# Side-chain swaps in a nanobody designed against bS18

The target is the bacterial small ribosomal subunit protein bS18.

Target sequence: MAGGRRGGRAKRRKVCYFTSNGITHIDYKDVDLLKKFVSERGKILPRRVTGTNAKYQRKLTAAIKRARQMALLPYVSGE

Starting nanobody, numbered sequentially: QVQLVESGGGLVQPGGSLRLSCAASGSISSNDYMGWYRQAPGKQRELVAHISSSGFPTYADSVKGRFTISRDNAKNTVYLQMNSLKPEDTAVYYCNENYPYINRENYGSLEIYDSWGQGTQVTVSS

Here is the predicted structure of the unmutated complex.
């Protein structure tokens, strides 16, 4: 794999990405981050799957919707 | 495997400046976040700053306006310019490469992969 994403790295699952990394602000312009939290069809992934806590799920949803409005992210395909 | 090498730590007076560098080598993801955490004696490791592969920065509230993170993707190097240093900035600073990955085989489960440098000491003392 280009980039060696799994070699030598510690894996963590089912933790809130934002609280575990001390991230308190989710900017709609950070499309690299936002893309991690949408499906291939463009749907926002639910917190039960990603482990995002409720506070940050709300912030994340708002940022993704803003990014869609600004044409930085696509809307859900097939709509 | 990603290898991260920090440099630029040292002893500085309050109000002084330091510039940390972290060079990444090996298999680097194009969708990672690189940046800095710090750990003071008796405290938990905390985020200082991260920067995305497209150059978007995130700062801890305690360092906003004083620290600037930047990234040179051609050199796979991230820099932390630390200005207006305070005694409470004293810590070991660790370079980090953070890669959140959505595992499509596990129906969108979020997996977080981390790599860490060895740390560089920053001491702010009068």
């Amino acid at each position: 794999m280009a980039g060696g994403r799994r070699g030598g790295r510690a894996k963590r699952r089912k933790v809130c990405y934002f609280t575990s990394n001390g991230i308190t602000h989710i900017d709609y312009k950070d499309v690299d981050l936002l893309k991690k939290f949408v499906s291939e069809r463009g749907k926002i992934l639910p917190r039960r799957v990603t482990g995002t806590n409720a506070k940050y799920q709300r912030k994340l949803t708002a940022a993704i919707k803003r990014a869609r409005q600004m044409a930085l992210l696509p809307y859900v395909s097939g709509e | 495997q990603v290898q991260l090498v920090e440099s630029g730590g040292g002893l500085v007076q309050p109000g002084g400046s330091l510039r940390l560098s972290c060079a990444a080598s090996g298999s680097i993801s194009s969708n990672d976040y690189m940046g800095w955490y710090r750990q003071a004696p008796g405290k938990q490791r905390e985020l200082v700053a991260h920067i995305s592969s497209s150059g978007f920065p995130t700062y801890a509230d305690s360092v906003k306006g004083r620290f600037t993170i930047s990234r040179d993707n051609a050199k796979n190097t991230v820099y932390l310019q630390m200005n207006s240093l305070k005694p409470e900035d004293t810590a070991v600073y660790y370079c980090n490469e953070n890669y959140p990955y959505i595992n499509r085989e596990n129906y969108g489960s979020l997996e977080i992969y981390d790599s860490w440098g060895q740390g560089t000491q920053v001491t702010v003392s009068s």

Nothing here is measured: all structures and effects on binding are computed predictions.

## 1. Y33E + E111D

Predicted effect of Y33E + E111D on target engagement: reduced relative to the starting baseline. The binder's Y33 in CDR1 hydrogen-bonds to target D30 and the L33 backbone, while its E111 in CDR3 pairs with target K11. The mutant cannot be placed reliably. Glutamate may repel D30, and the shorter aspartate may not reach K11.

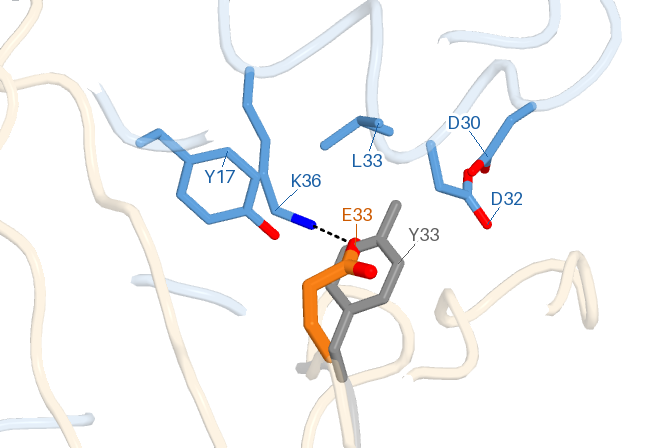
Y33E near target D30, D32 and L33, with the old side chain gray, the new one orange and target residues blue. Throughout, dashed lines are the polar contacts of just the one model drawn; the text follows the consensus of the predictions, so the two can differ.

## 2. F56S + Y99E + P100L

Predicted binding verdict, F56S + Y99E + P100L in the binder: worsened. In the baseline, CDR2's F56 rests against target D27, K29 and D30, while CDR3's Y99 grazes target K36 and P100 contacts target Y17 and K36. Serine would surrender the ring's broad surface, but no dependable complex emerges to confirm this.

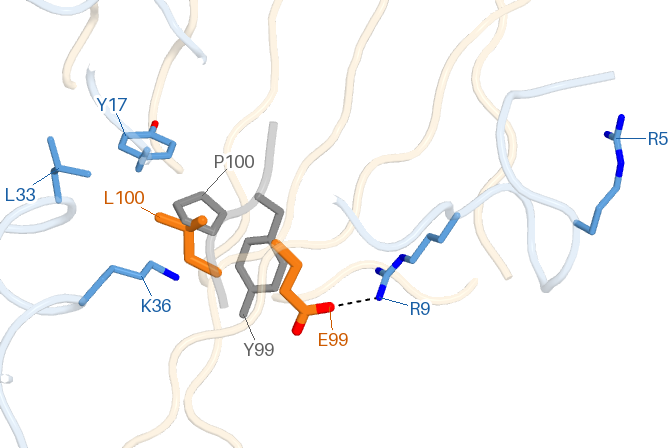
P100L and Y99E near target R9, Y17 and K36.

## 3. Y33H + E97Q + G108Y + E111M

Following Y33H + E97Q + G108Y + E111M, the complex shows impaired predicted binding. Neutralizing binder E97 and E111 removes the charges that pair with target R9 and K11, a plausible cost. The ring at 33 also shrinks, and tyrosine adds bulk near target L45 and V49. The new arrangement is unresolved.

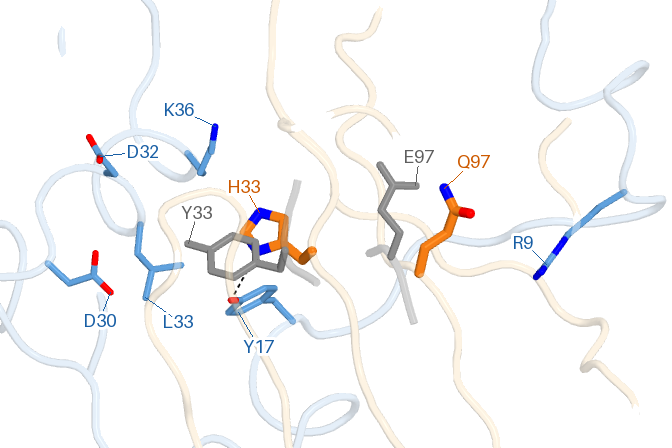
Y33H and E97Q near target R9, D30 and L33.

## 4. Y33F + Y113L

Predicted effect of Y33F + Y113L on target engagement: improved, making this the baseline. Binder F33 gives up tyrosine's hydrogen bonds and lies against target D32, L33 and K36, suggesting that nonpolar contact can suffice here. In CDR3, L113 keeps target R9 and K11 but loses R6, and binder I102 leaves target K36. Neither swap can be credited alone.

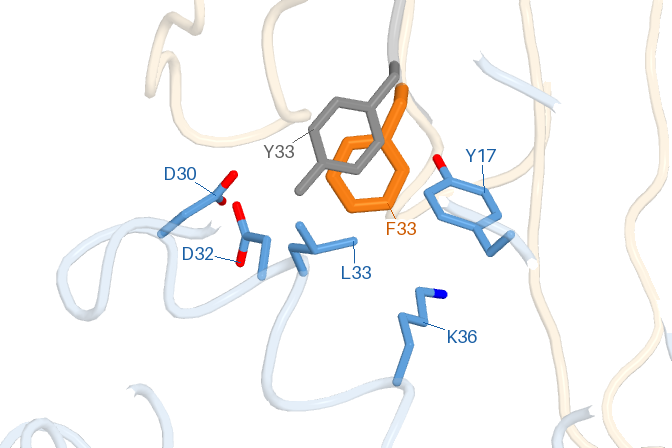
Y33F near target D32, L33 and K36.

## 5. F56Y + P100G + L110R

Predicted binding verdict, F56Y + P100G + L110R in the binder: greatly worsened, with no trustworthy placement. Position 56 only gains a hydroxyl, but glycine removes the side chain facing target Y17 and K36. Arginine puts charge where CDR3's L110 meets target F37 and T50, probably a poor match.

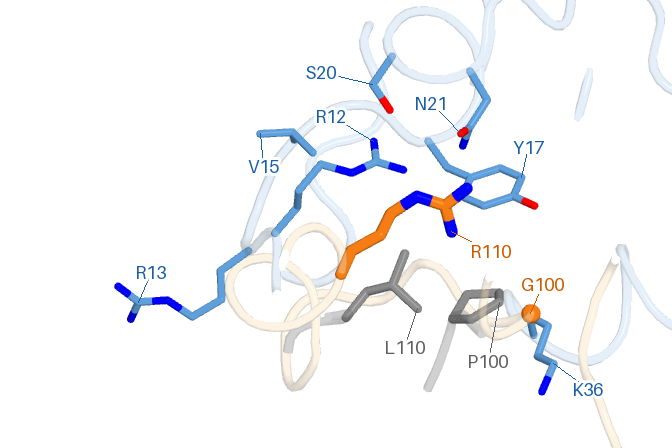
L110R and P100G laid onto the earlier design's pose, near target R13, Y17 and K36.

## 6. S29T + F56Y + Y99E + P100L

Following S29T + F56Y + Y99E + P100L, the complex shows improved predicted binding, and all four swaps enter the baseline. Binder Y56 keeps its ring contacts and adds a hydrogen bond to target D27. E99 forms a salt bridge with target R9, and L100 extends to target F37 while retaining Y17 and K36. T29 makes no lasting contact.

Elsewhere, binder D32 pairs with target K36 and binder H50 bonds to target Y17, while binder N31, I102 and I112 lose contacts. Mutant 2 also carried E99 and L100, so their value seems to depend on context, perhaps the ring at 56.

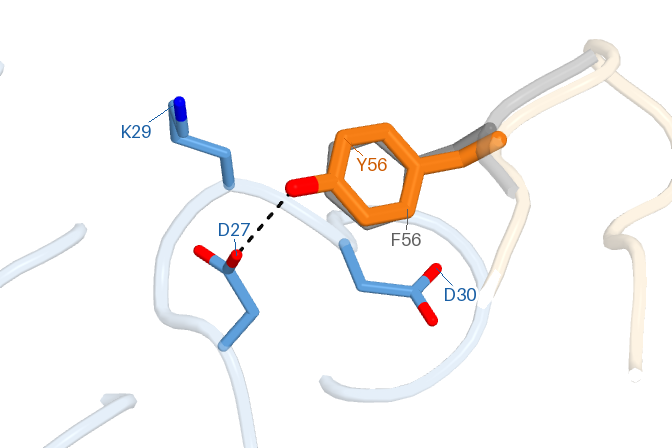
F56Y beside target D27, K29 and D30.

## 7. S53L + Y56W + Y101T

Predicted effect of S53L + Y56W + Y101T on target engagement: sharply reduced. Binder W56 still covers target K29 and D30 but loses D27, suggesting that a larger ring cannot replace the hydroxyl. Positions 53 and 101 remain marginal. Binder Y37, L47 and H50 also lose links to target N21, G22 and Y17, respectively.

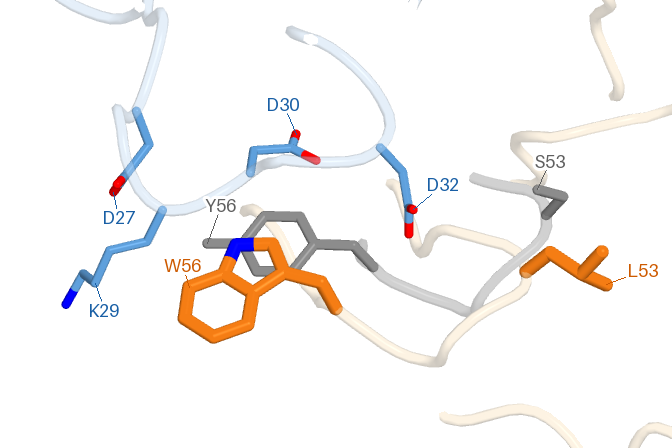
Y56W and S53L near target D27, K29, D30 and D32.

## 8. Y56S + N106D

Predicted binding verdict, Y56S + N106D in the binder: much worsened, with the complex unresolved. Serine retains a hydroxyl but is probably too short to reach target D27. Aspartate at 106 might suit the neighboring target R13, yet any benefit is hidden.

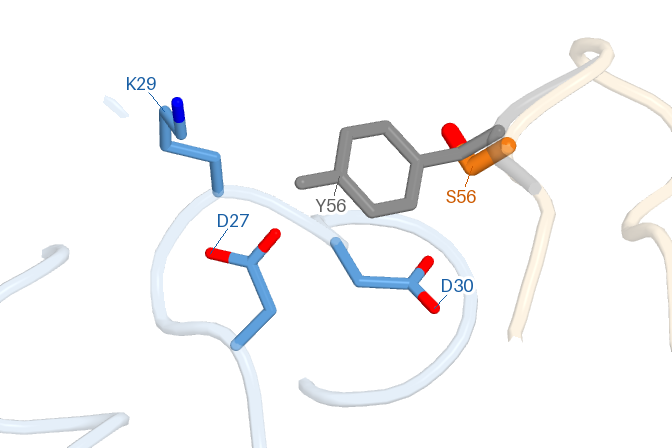
Y56S beside target D27, K29 and D30.

## 9. D32Y + N98Y + L100V + S109G

Following D32Y + N98Y + L100V + S109G, the complex shows severely impaired predicted binding and no reliable geometry. Binder D32 loses the charge that pairs with target K36, and a bulky ring replaces N98, which hydrogen-bonds to target Y17. Valine shortens the reach toward target F37, while S109 had only glancing contacts. The costs cannot be separated.

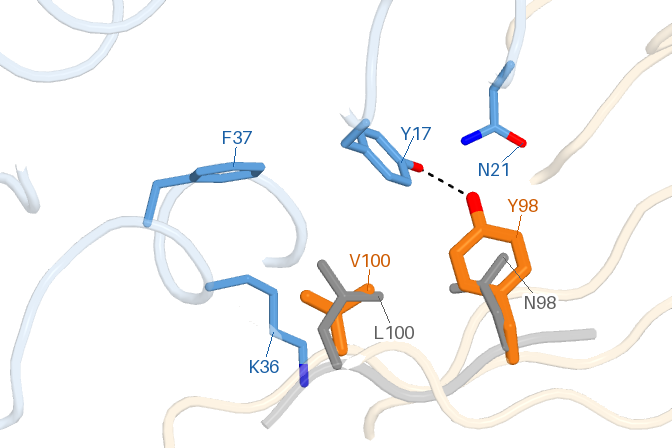
L100V and N98Y near target Y17, K36 and F37.

## 10. S54A + N106S

Predicted effect of S54A + N106S on target engagement: greatly reduced. Binder S54 in CDR2 hydrogen-bonds to target D32 through both backbone and hydroxyl, and alanine lacks the hydroxyl. Serine at 106 offers target R13 less surface. With the mutant's position uncertain, either could matter.

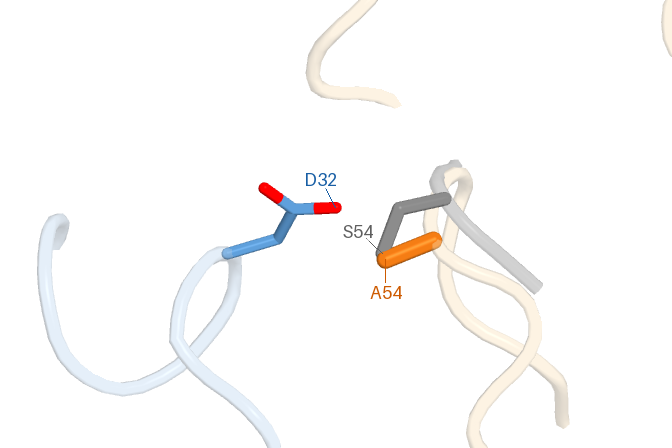
S54A beside target D32.

## 11. Y56N + R104Y + N106G

Predicted binding verdict, Y56N + R104Y + N106G in the binder: markedly worsened, without a credible placement. The swaps remove the ring over target D27, K29 and D30, the charge pairing with target E40, and the side chain touching target R13. Each loss may contribute.

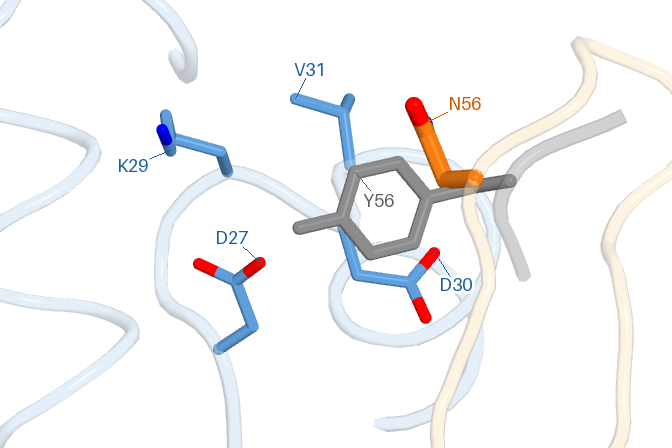
Y56N beside target D27, K29 and D30.

## 12. S54N + E97V

Following S54N + E97V, the complex shows strongly impaired predicted binding and cannot be modelled reliably. Asparagine can hydrogen-bond but may fit target D32 less neatly than serine. Valine cannot maintain binder E97's salt bridge to target R9.

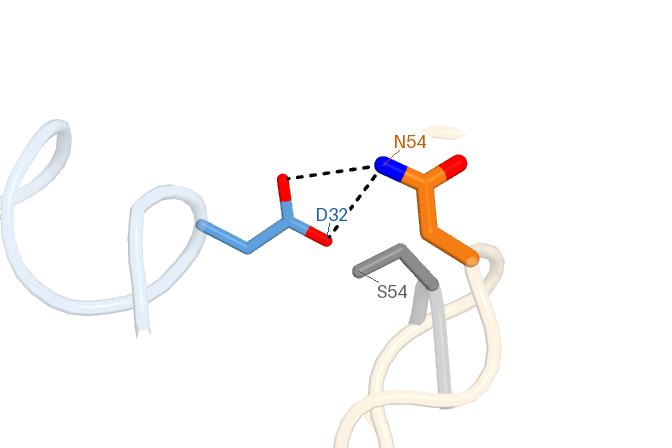
S54N beside target D32.

## 13. F33W + L100Y + R104K + L113W

Predicted effect of F33W + L100Y + R104K + L113W on target engagement: sharply reduced. Larger side chains replace those facing target L33, Y17 and K11, while lysine keeps the charge opposite target E40 with less reach. Crowding is plausible, though no firm structure supports it.

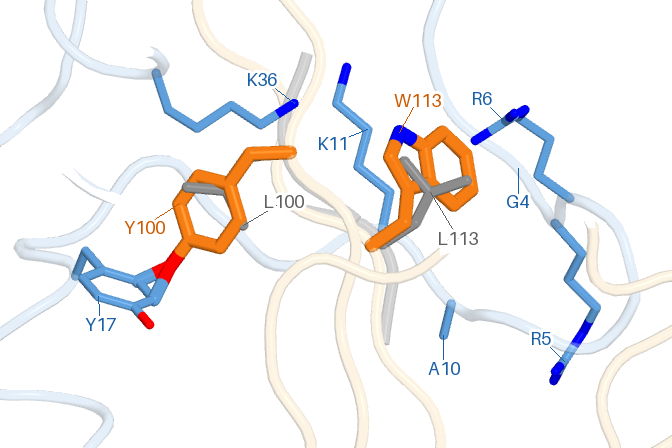
L113W and L100Y near target K11, Y17 and K36.

## 14. F33I + E99S

Predicted binding verdict, F33I + E99S in the binder: greatly worsened, with uncertain geometry. Branched isoleucine may not reproduce the flat ring's fit against target D32 and L33. Serine gives up the salt bridge to target R9.

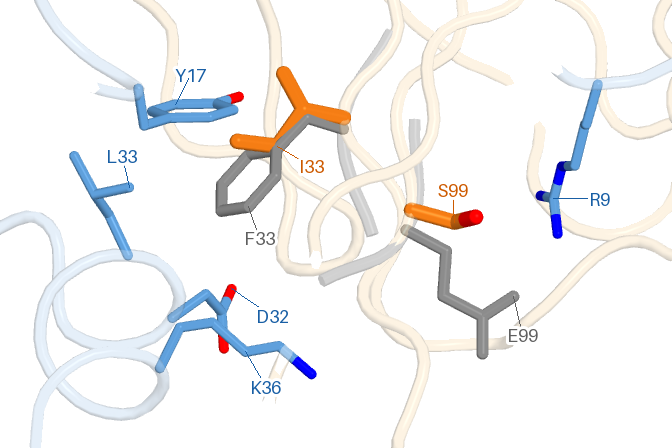
F33I and E99S laid onto the earlier design's pose, near target R9, D32 and L33.

## 15. N31T + P57T + Y107G

Following N31T + P57T + Y107G, the complex shows improved predicted binding, and this becomes the baseline. Binder position 31 only brushes target R9 before and after, and neither 57 nor 107 makes lasting contact. These contacts do not explain the gain; altered loop flexibility is one possibility.

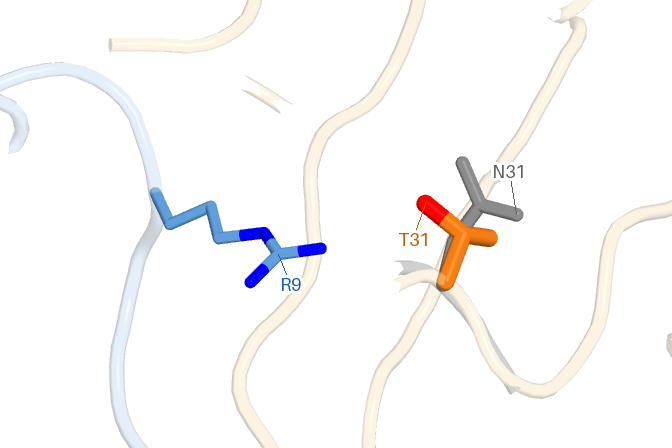
N31T near target R9.

## 16. I28P + I102K + L113I

Predicted effect of I28P + I102K + L113I on target engagement: much reduced. Binder K102 trades contact with target L45 for K36 and hydrogen bonds to the target's K35 and V38 backbone. I113 retains target R9 and K11, while P28 loses a faint R9 contact. Binder S30 also loses its bond to target R9, and S109 and L110 leave target K14. The new bonds apparently do not compensate.

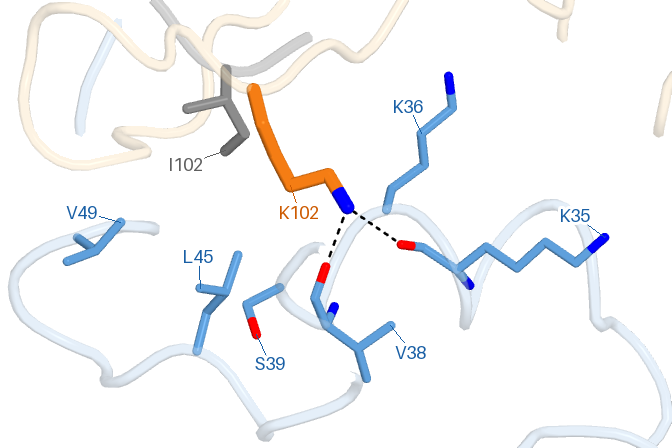
I102K near target K35, K36, V38 and L45.

## 17. S109A + L110F

Predicted binding verdict, S109A + L110F in the binder: worsened. Binder A109 loses serine's hydrogen bond to target R13 and its K14 contact. F110 keeps target F37 and T50 and adds surface against V49, but loses the backbone bond to K14. Binder L47 gains target I23, while F33 loses target K36 and H50 its bond to target Y17. Added nonpolar contact seems not to repay the lost hydrogen bonds.

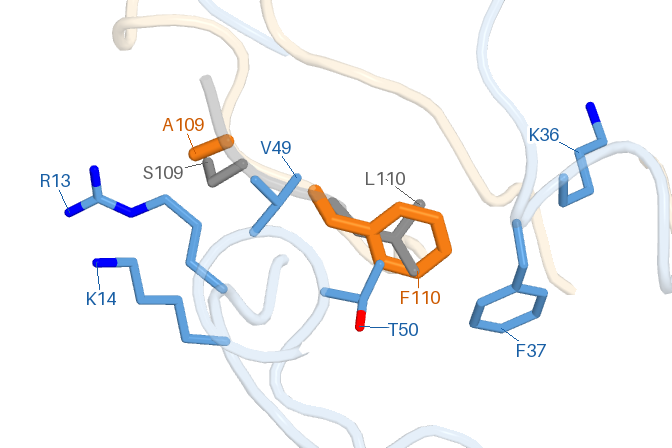
L110F and S109A near target R13, K14, F37 and V49.

## 18. S52T + Y56N + I112V

Following S52T + Y56N + I112V, the complex shows severely impaired predicted binding, with no dependable placement. Threonine adds a methyl where binder S52 bonds to target D32, asparagine removes the ring at 56, and valine offers target Y17 less surface. Every mutant lacking that ring ranks lower, though each carries other swaps.

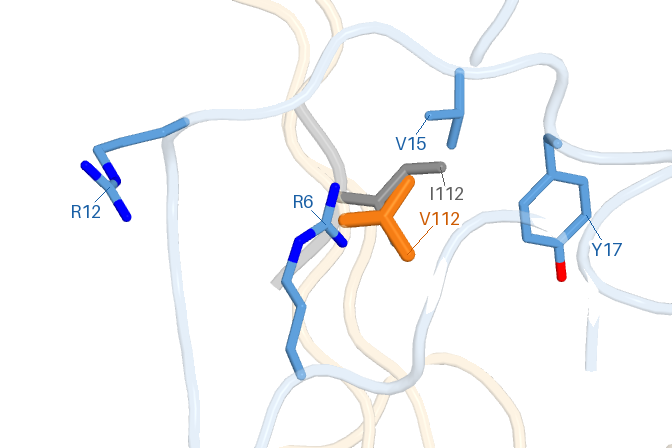
I112V near target R12, V15 and Y17.

## What bS18 wants from a binder

The best design is mutant 15, which also carries the swaps of mutants 4 and 6. Its predicted binding is far better than the start's, with moderate confidence in the interface.

Final sequence: QVQLVESGGGLVQPGGSLRLSCAASGSITSTDFMGWYRQAPGKQRELVAHISSSGYTTYADSVKGRFTISRDNAKNTVYLQMNSLKPEDTAVYYCNENELYINRENGGSLEILDSWGQGTQVTVSS

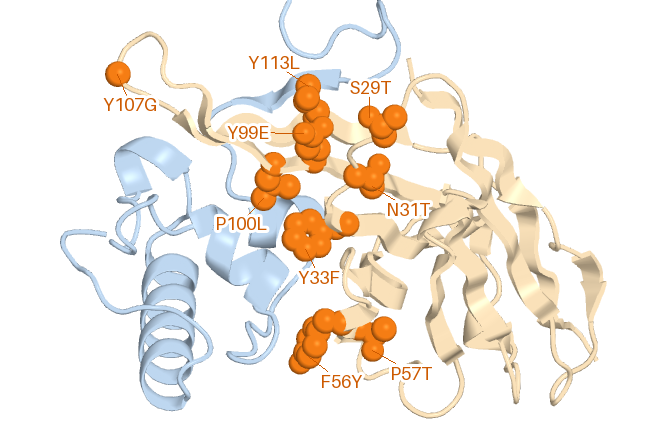
The whole final complex, target pale blue and binder pale orange, with side chains that differ from the start as orange spheres.

The predictions favor acidic binder residues opposite the target's basic ones: E97 and E99 at R9, E111 at K11 and R13, D114 at R12, and D32 at K36. Binder R104 supplies the reverse pairing with target E40. Backbone bonds from binder L110, I112 and D114 further hold CDR3 along the target.

Nonpolar contact is favored from binder F33 against target L33, L100 against Y17 and F37, I102 against L45, and L110 against F37 and T50. Target D27 appears to suit tyrosine at 56, and target D32 small hydroxyl donors at 52 and 54. Binder H50 and N98 hydrogen-bond to target Y17, and binder S109 to target R13.

The predictions disfavor removing the ring at 56, neutralizing salt bridges, charging the nonpolar positions and enlarging side chains indiscriminately. Because every mutant combines swaps, these preferences remain inferences.